Biochemist: The target is a response regulator receiver domain-containing protein from Rhodobacterales: MIRLLHVEDDLDILEITLMALGISGEFEIKQCSSPEDALREVEQFGPDVLLLDLMMPGMSGDILLGKLRTIPSLATTTAIFMTARAQPHEIEALISKGAKDVIVKPFDALTLGDQVKAIFERA

The starting nanobody, numbered sequentially, is: QVQLVESGGGLVQAGGSLRLSCAASGRTISTFLVAWFRQAPGKEREFVAAVLVSRRTLYADSVKGRFTISRDNAKNTVFLQMNSLKPEDTAVYYCAAMSFLVSSSDEPNKTYWGQGTQVTVSS

Backbone model:
Amino acid sequence: MIRLLHVEDDLDILEITLMALGISGEFEIKQCSSPEDALREVEQFGPDVLLLDLMMPGMSGDILLGKLRTIPSLATTTAIFMTARAQPHEIEALISKGAKDVIVKPFDALTLGDQVKAIFERA
Amino acid sequence: QVQLVESGGGLVQAGGSLRLSCAASGRTISTFLVAWFRQAPGKEREFVAAVLVSRRTLYADSVKGRFTISRDNAKNTVFLQMNSLKPEDTAVYYCAAMSFLVSSSDEPNKTYWGQGTQVTVSS
């Protein structure tokens, strides 16, 4: 089981993502609706993958990732941003901030689990 | 703890219809997403349809336009109406429920499975 922490403020996206990842059966999924909840919950959960929405009220996903990386157990944890912003320079900037990859919204709910697993397992 | 019991399976001629039920007990399913899967002998389990807490629905391409998933929270039950059945729809059909809890729980989401109901479509 791959332990996945999903952080997203939109309840519709939270639910679709839960279904999309849950149908594969390969993930143990924890969801937080705010960056503050994620910072509170993350160490106890101990994720293998951080799936972070980029645009959230109060704190963006890239700033959240920076804060998460200050936690020693998360220094090299696989991080993936979810974003509607798909220009190549925007994606490259997110990779330079420590994400392993970026998933562009809208995503295909029936293939999202395979996509996340492929990113996690990539050398 | 949630228990799921599928019913409504049976033998039907190609072109016929069946309605499957997934009755839940132990907890209400109003905060659960529910999905149907199927598995034919010697094949991998495959996704069929899902109904979200929001009542949004998703379908595998192979069943779109023929199958309809719905939920009745008052009866704690999810239904799969299967029309225009084909021999390739022959399988054991399973329902699965996953709790949709965000930021209000310290626990990861958990998936509950039913024991399955056989559907056989003869030519």

Structural biologist: Every structure and outcome here comes from comparing computed models, with nothing measured.

Biochemist: Consider F100Y, L101Q and V102L together. Do they raise, lower or preserve binding?

Structural biologist: They lower predicted binding. In CDR3, Tyr100 keeps phenylalanine's contacts and adds a hydrogen bond to target Leu11's backbone, while position 101 stays peripheral. Leu102 loses valine's packing against target Cys32 and Ser33, though no single substitution can be blamed.

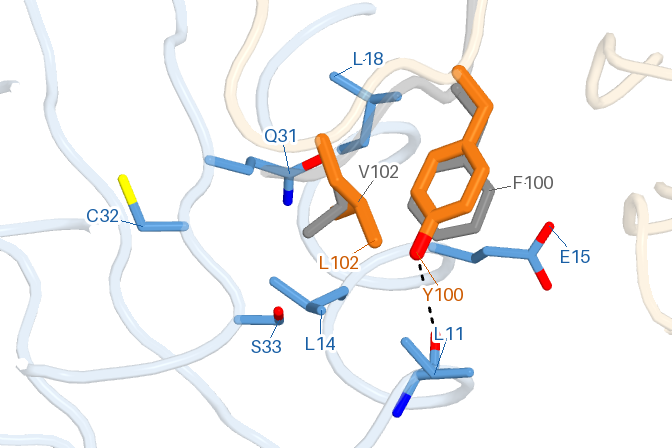
F100Y and V102L near target Leu11, Leu14 and Ser33, with old side chains gray, new ones orange and target residues blue. Throughout, dashed lines are the polar contacts of just the one model drawn; the discussion ignores those that don't recur across predictions.

Biochemist: Would V102R give me a better binder?

Structural biologist: No, a worse one is predicted. Valine rests against target Leu14, Cys32 and Ser33, whereas arginine only grazes Leu11. Binder Ser103 also loses hydrogen bonds to the target backbone.

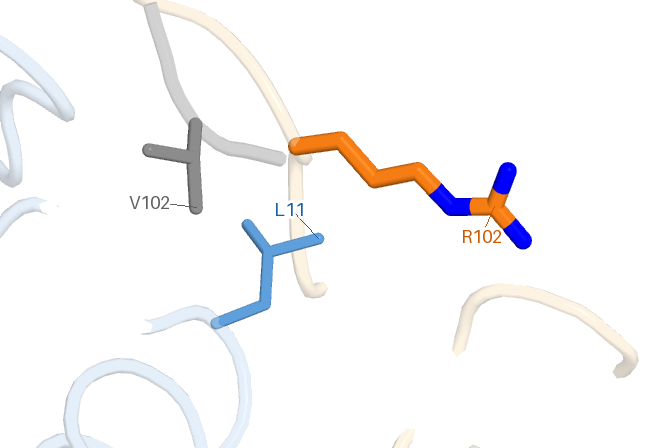
V102R near target Leu11, with the old binder laid onto the new pose.

Biochemist: Is L58K affinity-enhancing, affinity-reducing or neutral?

Structural biologist: Affinity-reducing, in the model. This CDR2 leucine lies against target Met19, while lysine finds no stable partner, suggesting that the spot prefers a nonpolar group.

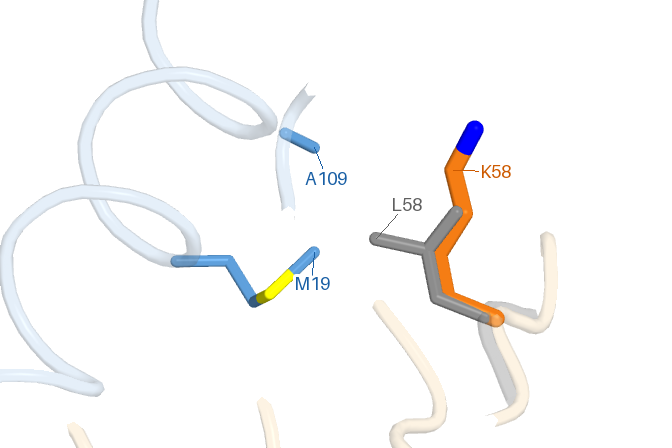
L58K near target Met19 and Ala109.

Biochemist: Which way does binding move with L58F?

Structural biologist: Upward, by prediction. Phenylalanine keeps target Met19 and also reaches Ile16 and Ala109, probably covering more hydrophobic surface. This becomes the best design so far.

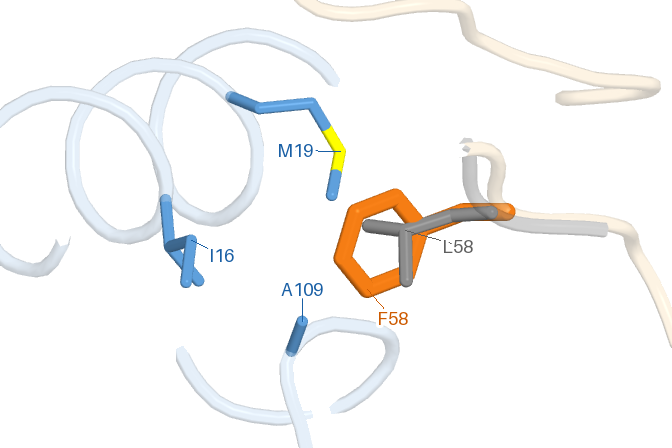
L58F near target Ile16, Met19 and Ala109.

Biochemist: Is adding R56K favourable?

Structural biologist: It is predicted to be neutral and isn't kept. Either CDR2 side chain only brushes target Ile16.

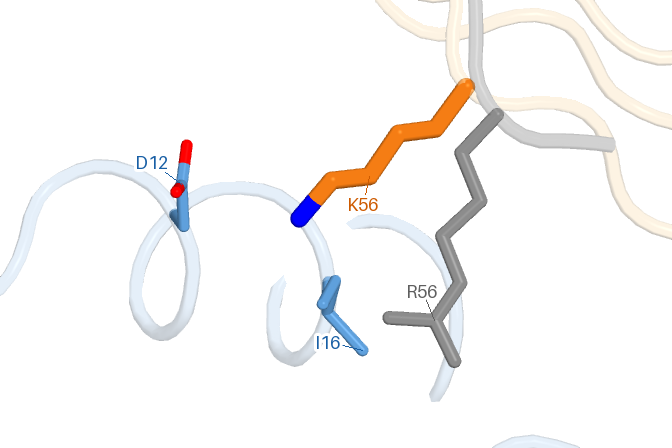
R56K near target Asp12 and Ile16.

Biochemist: Consider F58L, V102P and P108A. What happens to binding?

Structural biologist: Predicted binding drops sharply. Leu58 gives up the ring's packing, Pro102 loses target Leu11 and Leu14, and position 108 remains marginal. Binder Ala50 and Leu52 also come away from target Met19. The individual effects can't be separated here.

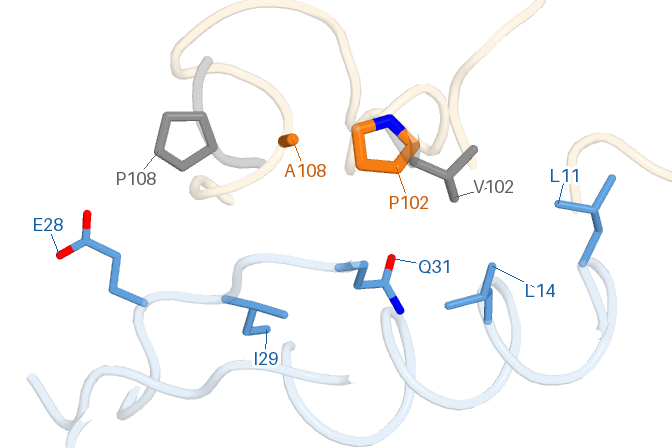
V102P and P108A near target Leu11, Leu14 and Glu28.

Biochemist: Would ordering F100L, S104E and N109Y get me a better binder?

Structural biologist: No, a far worse one, by prediction. Beforehand, Phe100 covers target Leu14, Glu15 and Leu18, Ser104 skims Lys30 and Glu41, and Asn109 meets Leu18 and Ile29. This CDR3 variant can't be placed reliably, so its contacts are unknown.

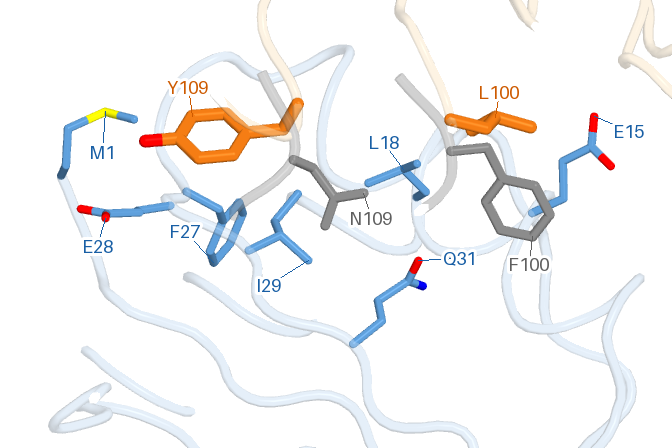
F100L and N109Y near target Glu15, Leu18 and Ile29.

Biochemist: How would you classify A50F?

Structural biologist: As reducing predicted affinity. In CDR2, alanine touches target Met19, and phenylalanine adds Ile23. The contacts don't explain the decline, although the ring may crowd the site.

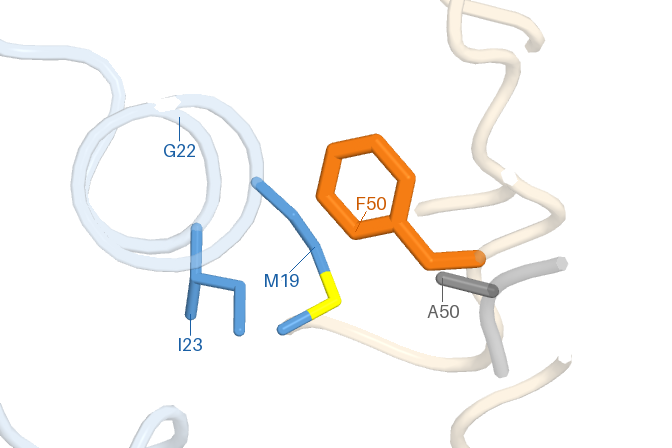
A50F near target Met19, Gly22 and Ile23.

Biochemist: Does D106A shift binding in either direction?

Structural biologist: No shift is predicted, so Asp106 stays. Both residues at this CDR3 position scarcely reach target Lys30, suggesting that the charge contributes little.

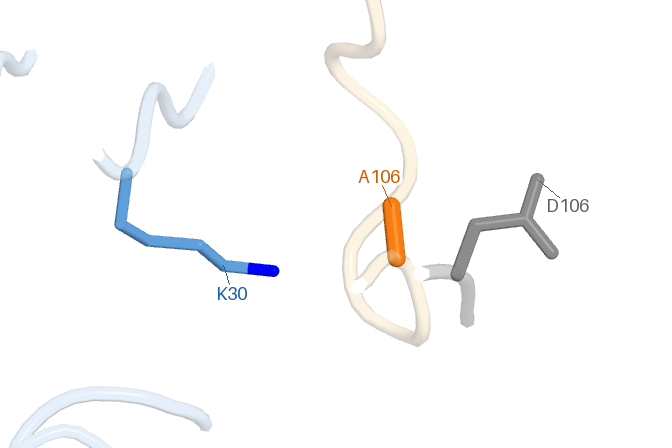
D106A near target Lys30.

Biochemist: Could you say whether L33R is favourable?

Structural biologist: It is strongly unfavourable in the model. Leu33, in CDR1, sits against target Leu18 and Met19, and with arginine no dependable arrangement emerges. Burying a charge against those hydrophobic residues is probably costly.

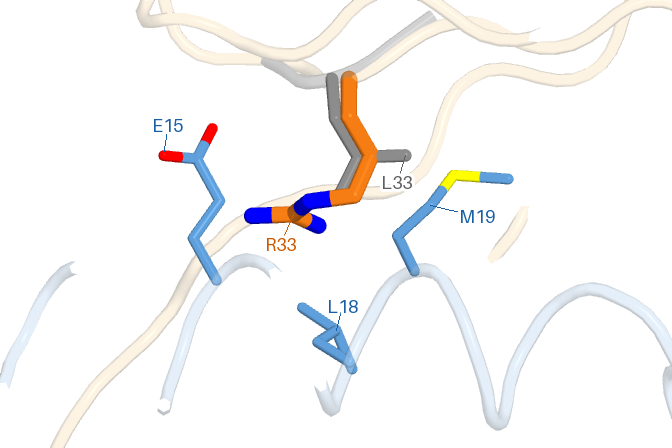
L33R near target Glu15, Leu18 and Met19.

Biochemist: Take S99E. Does it raise, lower or preserve binding?

Structural biologist: It raises predicted binding and joins L58F in the best design so far. Serine and glutamate at this CDR3 position both just graze target Leu18, leaving the gain unexplained.

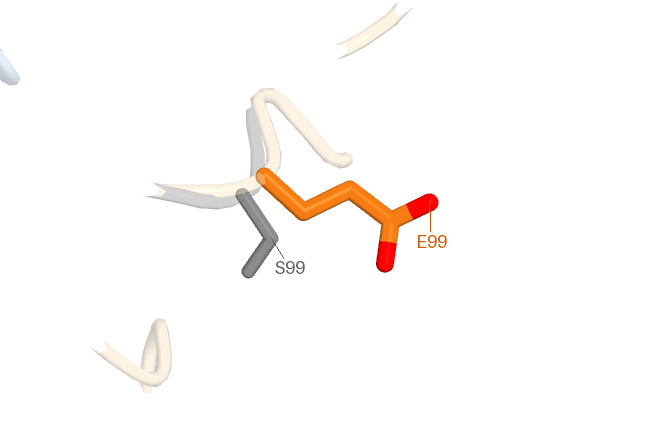
S99E, with no target residue close enough to draw.

Biochemist: Would L33K, V53K and S105Y improve on that?

Structural biologist: No, a far worse binder is expected. Leu33 normally meets target Leu18 and Met19, while the backbones of binder Val53 and Ser105 hydrogen-bond to target Glu15 and Lys30, respectively. The variant has no trustworthy placement. A charge at 33 recalls L33R, but this trial doesn't isolate it.

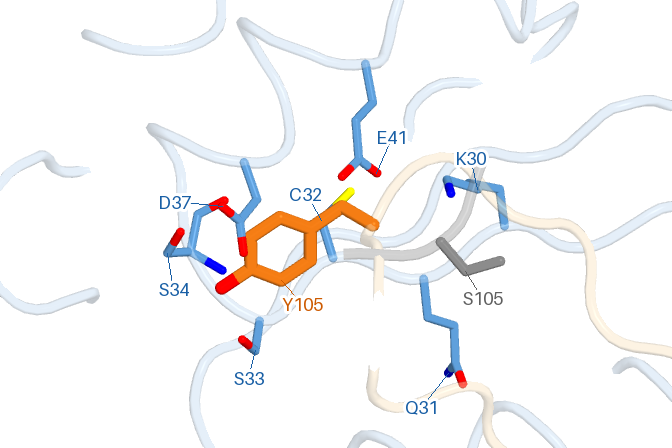
S105Y near target Lys30, Asp37 and Glu41, with the variant laid onto the earlier pose.

Biochemist: Classify P108A on its own.

Structural biologist: Neutral for predicted affinity, so proline stays. Alanine keeps target Glu28 but loses Phe45, a contact that seems dispensable.

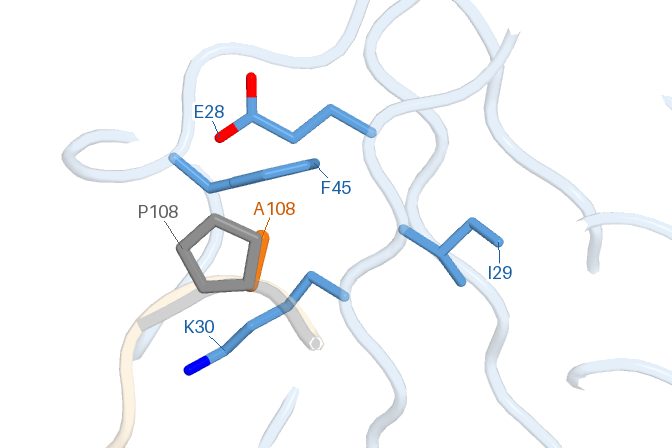
P108A near target Glu28 and Phe45.

Biochemist: In which direction does N109L take binding?

Structural biologist: Downward, in the model. Like asparagine, leucine touches target Leu18 and forms a backbone hydrogen bond with Ile29, so the contacts offer no explanation.

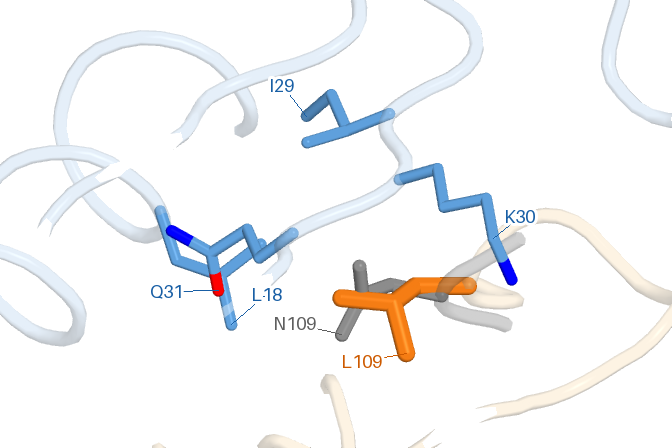
N109L near target Leu18 and Ile29.

Biochemist: Are F32Y, L33I and S103G favourable together?

Structural biologist: Yes, predicted binding improves, and all are carried forward. Ile33 keeps target Leu18 and Met19 and adds Glu15. Position 32 has no lasting contact either way, and Gly103 gives up serine's hydrogen bond to target Asp37. Binder Ser54 also loses its bond to target Glu15, and Phe58 its contact with Ile16. Isoleucine may fit better, but the credit belongs to the set.

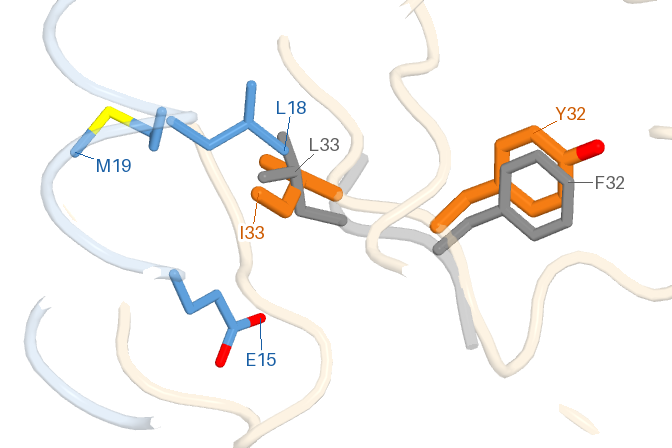
L33I and F32Y with target Glu15, Leu18 and Met19.

Biochemist: Consider S54Y, F58L and F100L. Does binding rise, fall or hold?

Structural biologist: It falls steeply in the prediction. Position 54, in CDR2, stays marginal, Leu58 loses target Ala109, and Leu100 keeps phenylalanine's partners. Packing on target Leu11, Ile16 and Ile23 is also lost elsewhere. Undoing L58F plausibly contributes.

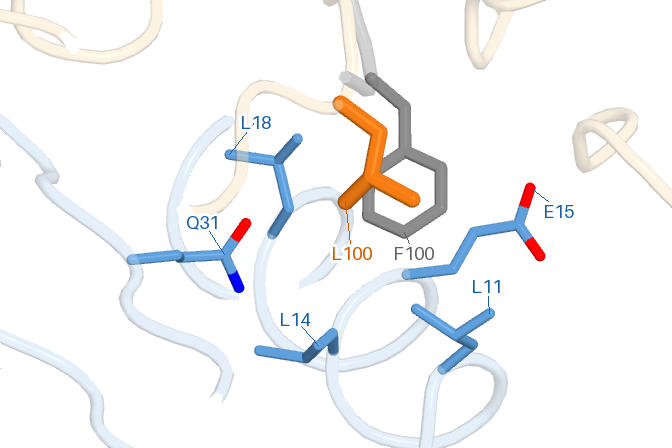
F100L near target Leu14, Glu15 and Leu18.

Biochemist: Would I33T give me a better binder than I have now?

Structural biologist: No, a far worse one is predicted. Threonine gains a hydrogen bond to target Glu15 but loses Leu18. The binder shifts, making polar contacts with target Asp12 while its Leu52 and Phe58 leave target Met19. The new bonds apparently can't replace that hydrophobic packing.

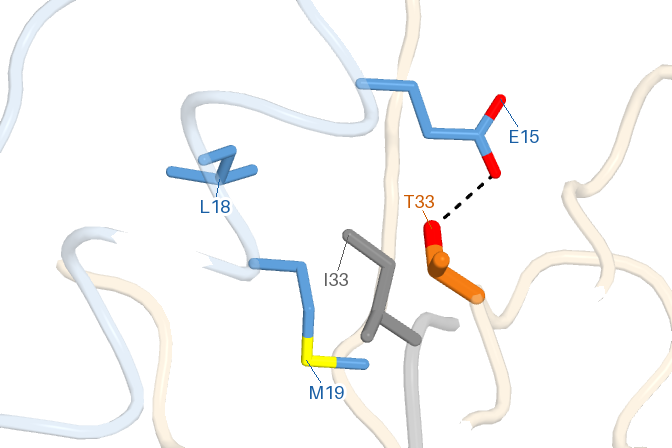
I33T near target Glu15, Leu18 and Met19.

Biochemist: How do you classify S54K, M98Q and F100N together?

Structural biologist: Strongly affinity-reducing, as modelled. Lys54 gains a salt bridge to target Asp12, and position 98, in CDR3, trades target Gly22 for Leu18. Asn100 loses the ring's packing on target Leu14, Glu15 and Leu18, a likely cost that isn't isolated.

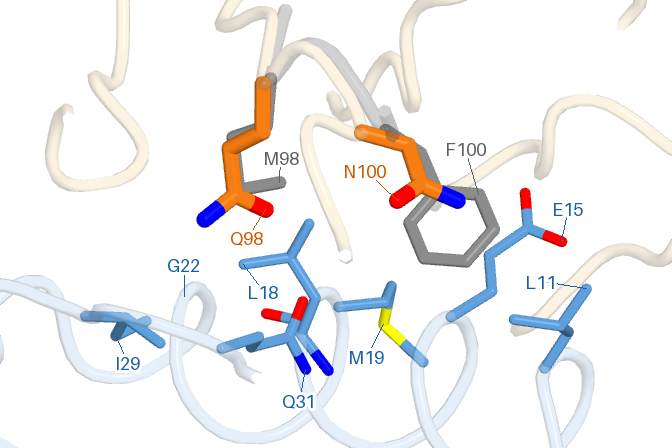
F100N and M98Q near target Glu15, Leu18 and Gly22.

Biochemist: Which design is best overall?

Structural biologist: The one carrying F32Y, L33I, L58F, S99E and S103G, predicted to bind far better than the start, with a confidently modelled interface: QVQLVESGGGLVQAGGSLRLSCAASGRTISTYIVAWFRQAPGKEREFVAAVLVSRRTFYADSVKGRFTISRDNAKNTVFLQMNSLKPEDTAVYYCAAMEFLVGSSDEPNKTYWGQGTQVTVSS

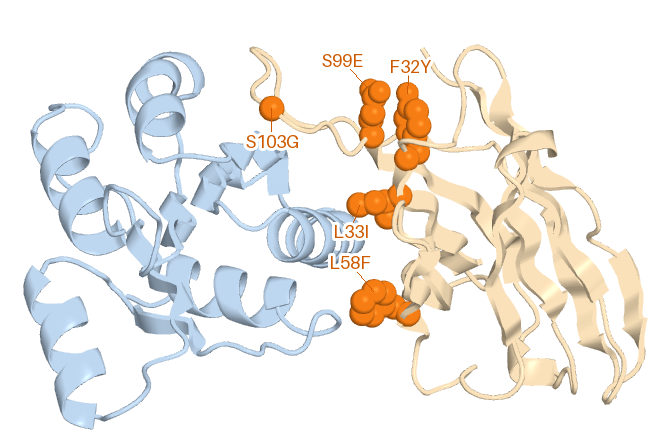
The final complex, with the target pale blue, the binder pale orange and substituted side chains as orange spheres.

Biochemist: What does this target want from a binder?

Structural biologist: The predictions favour hydrophobic coverage of its helical face around Leu18, Met19 and Ile23. On the binder, that means isoleucine or leucine at 33, phenylalanine at 58, a small alanine at 50 and probably phenylalanine at 100, although that is never changed alone. Leu52 and framework Phe37 and Phe47 extend the patch, while the backbones of Val53, Ser105 and Asn109 hydrogen-bond to target Glu15, Lys30 and Ile29.

They also favour keeping binder Val102 and, for unclear reasons, the side chains of Glu99 and Asn109. Positions 56, 106 and 108 tolerate the substitutions tried. The models argue against positive charge at 33, 58 or 102, a bulky ring at 50, and trading hydrophobic packing for extra hydrogen bonds or salt bridges.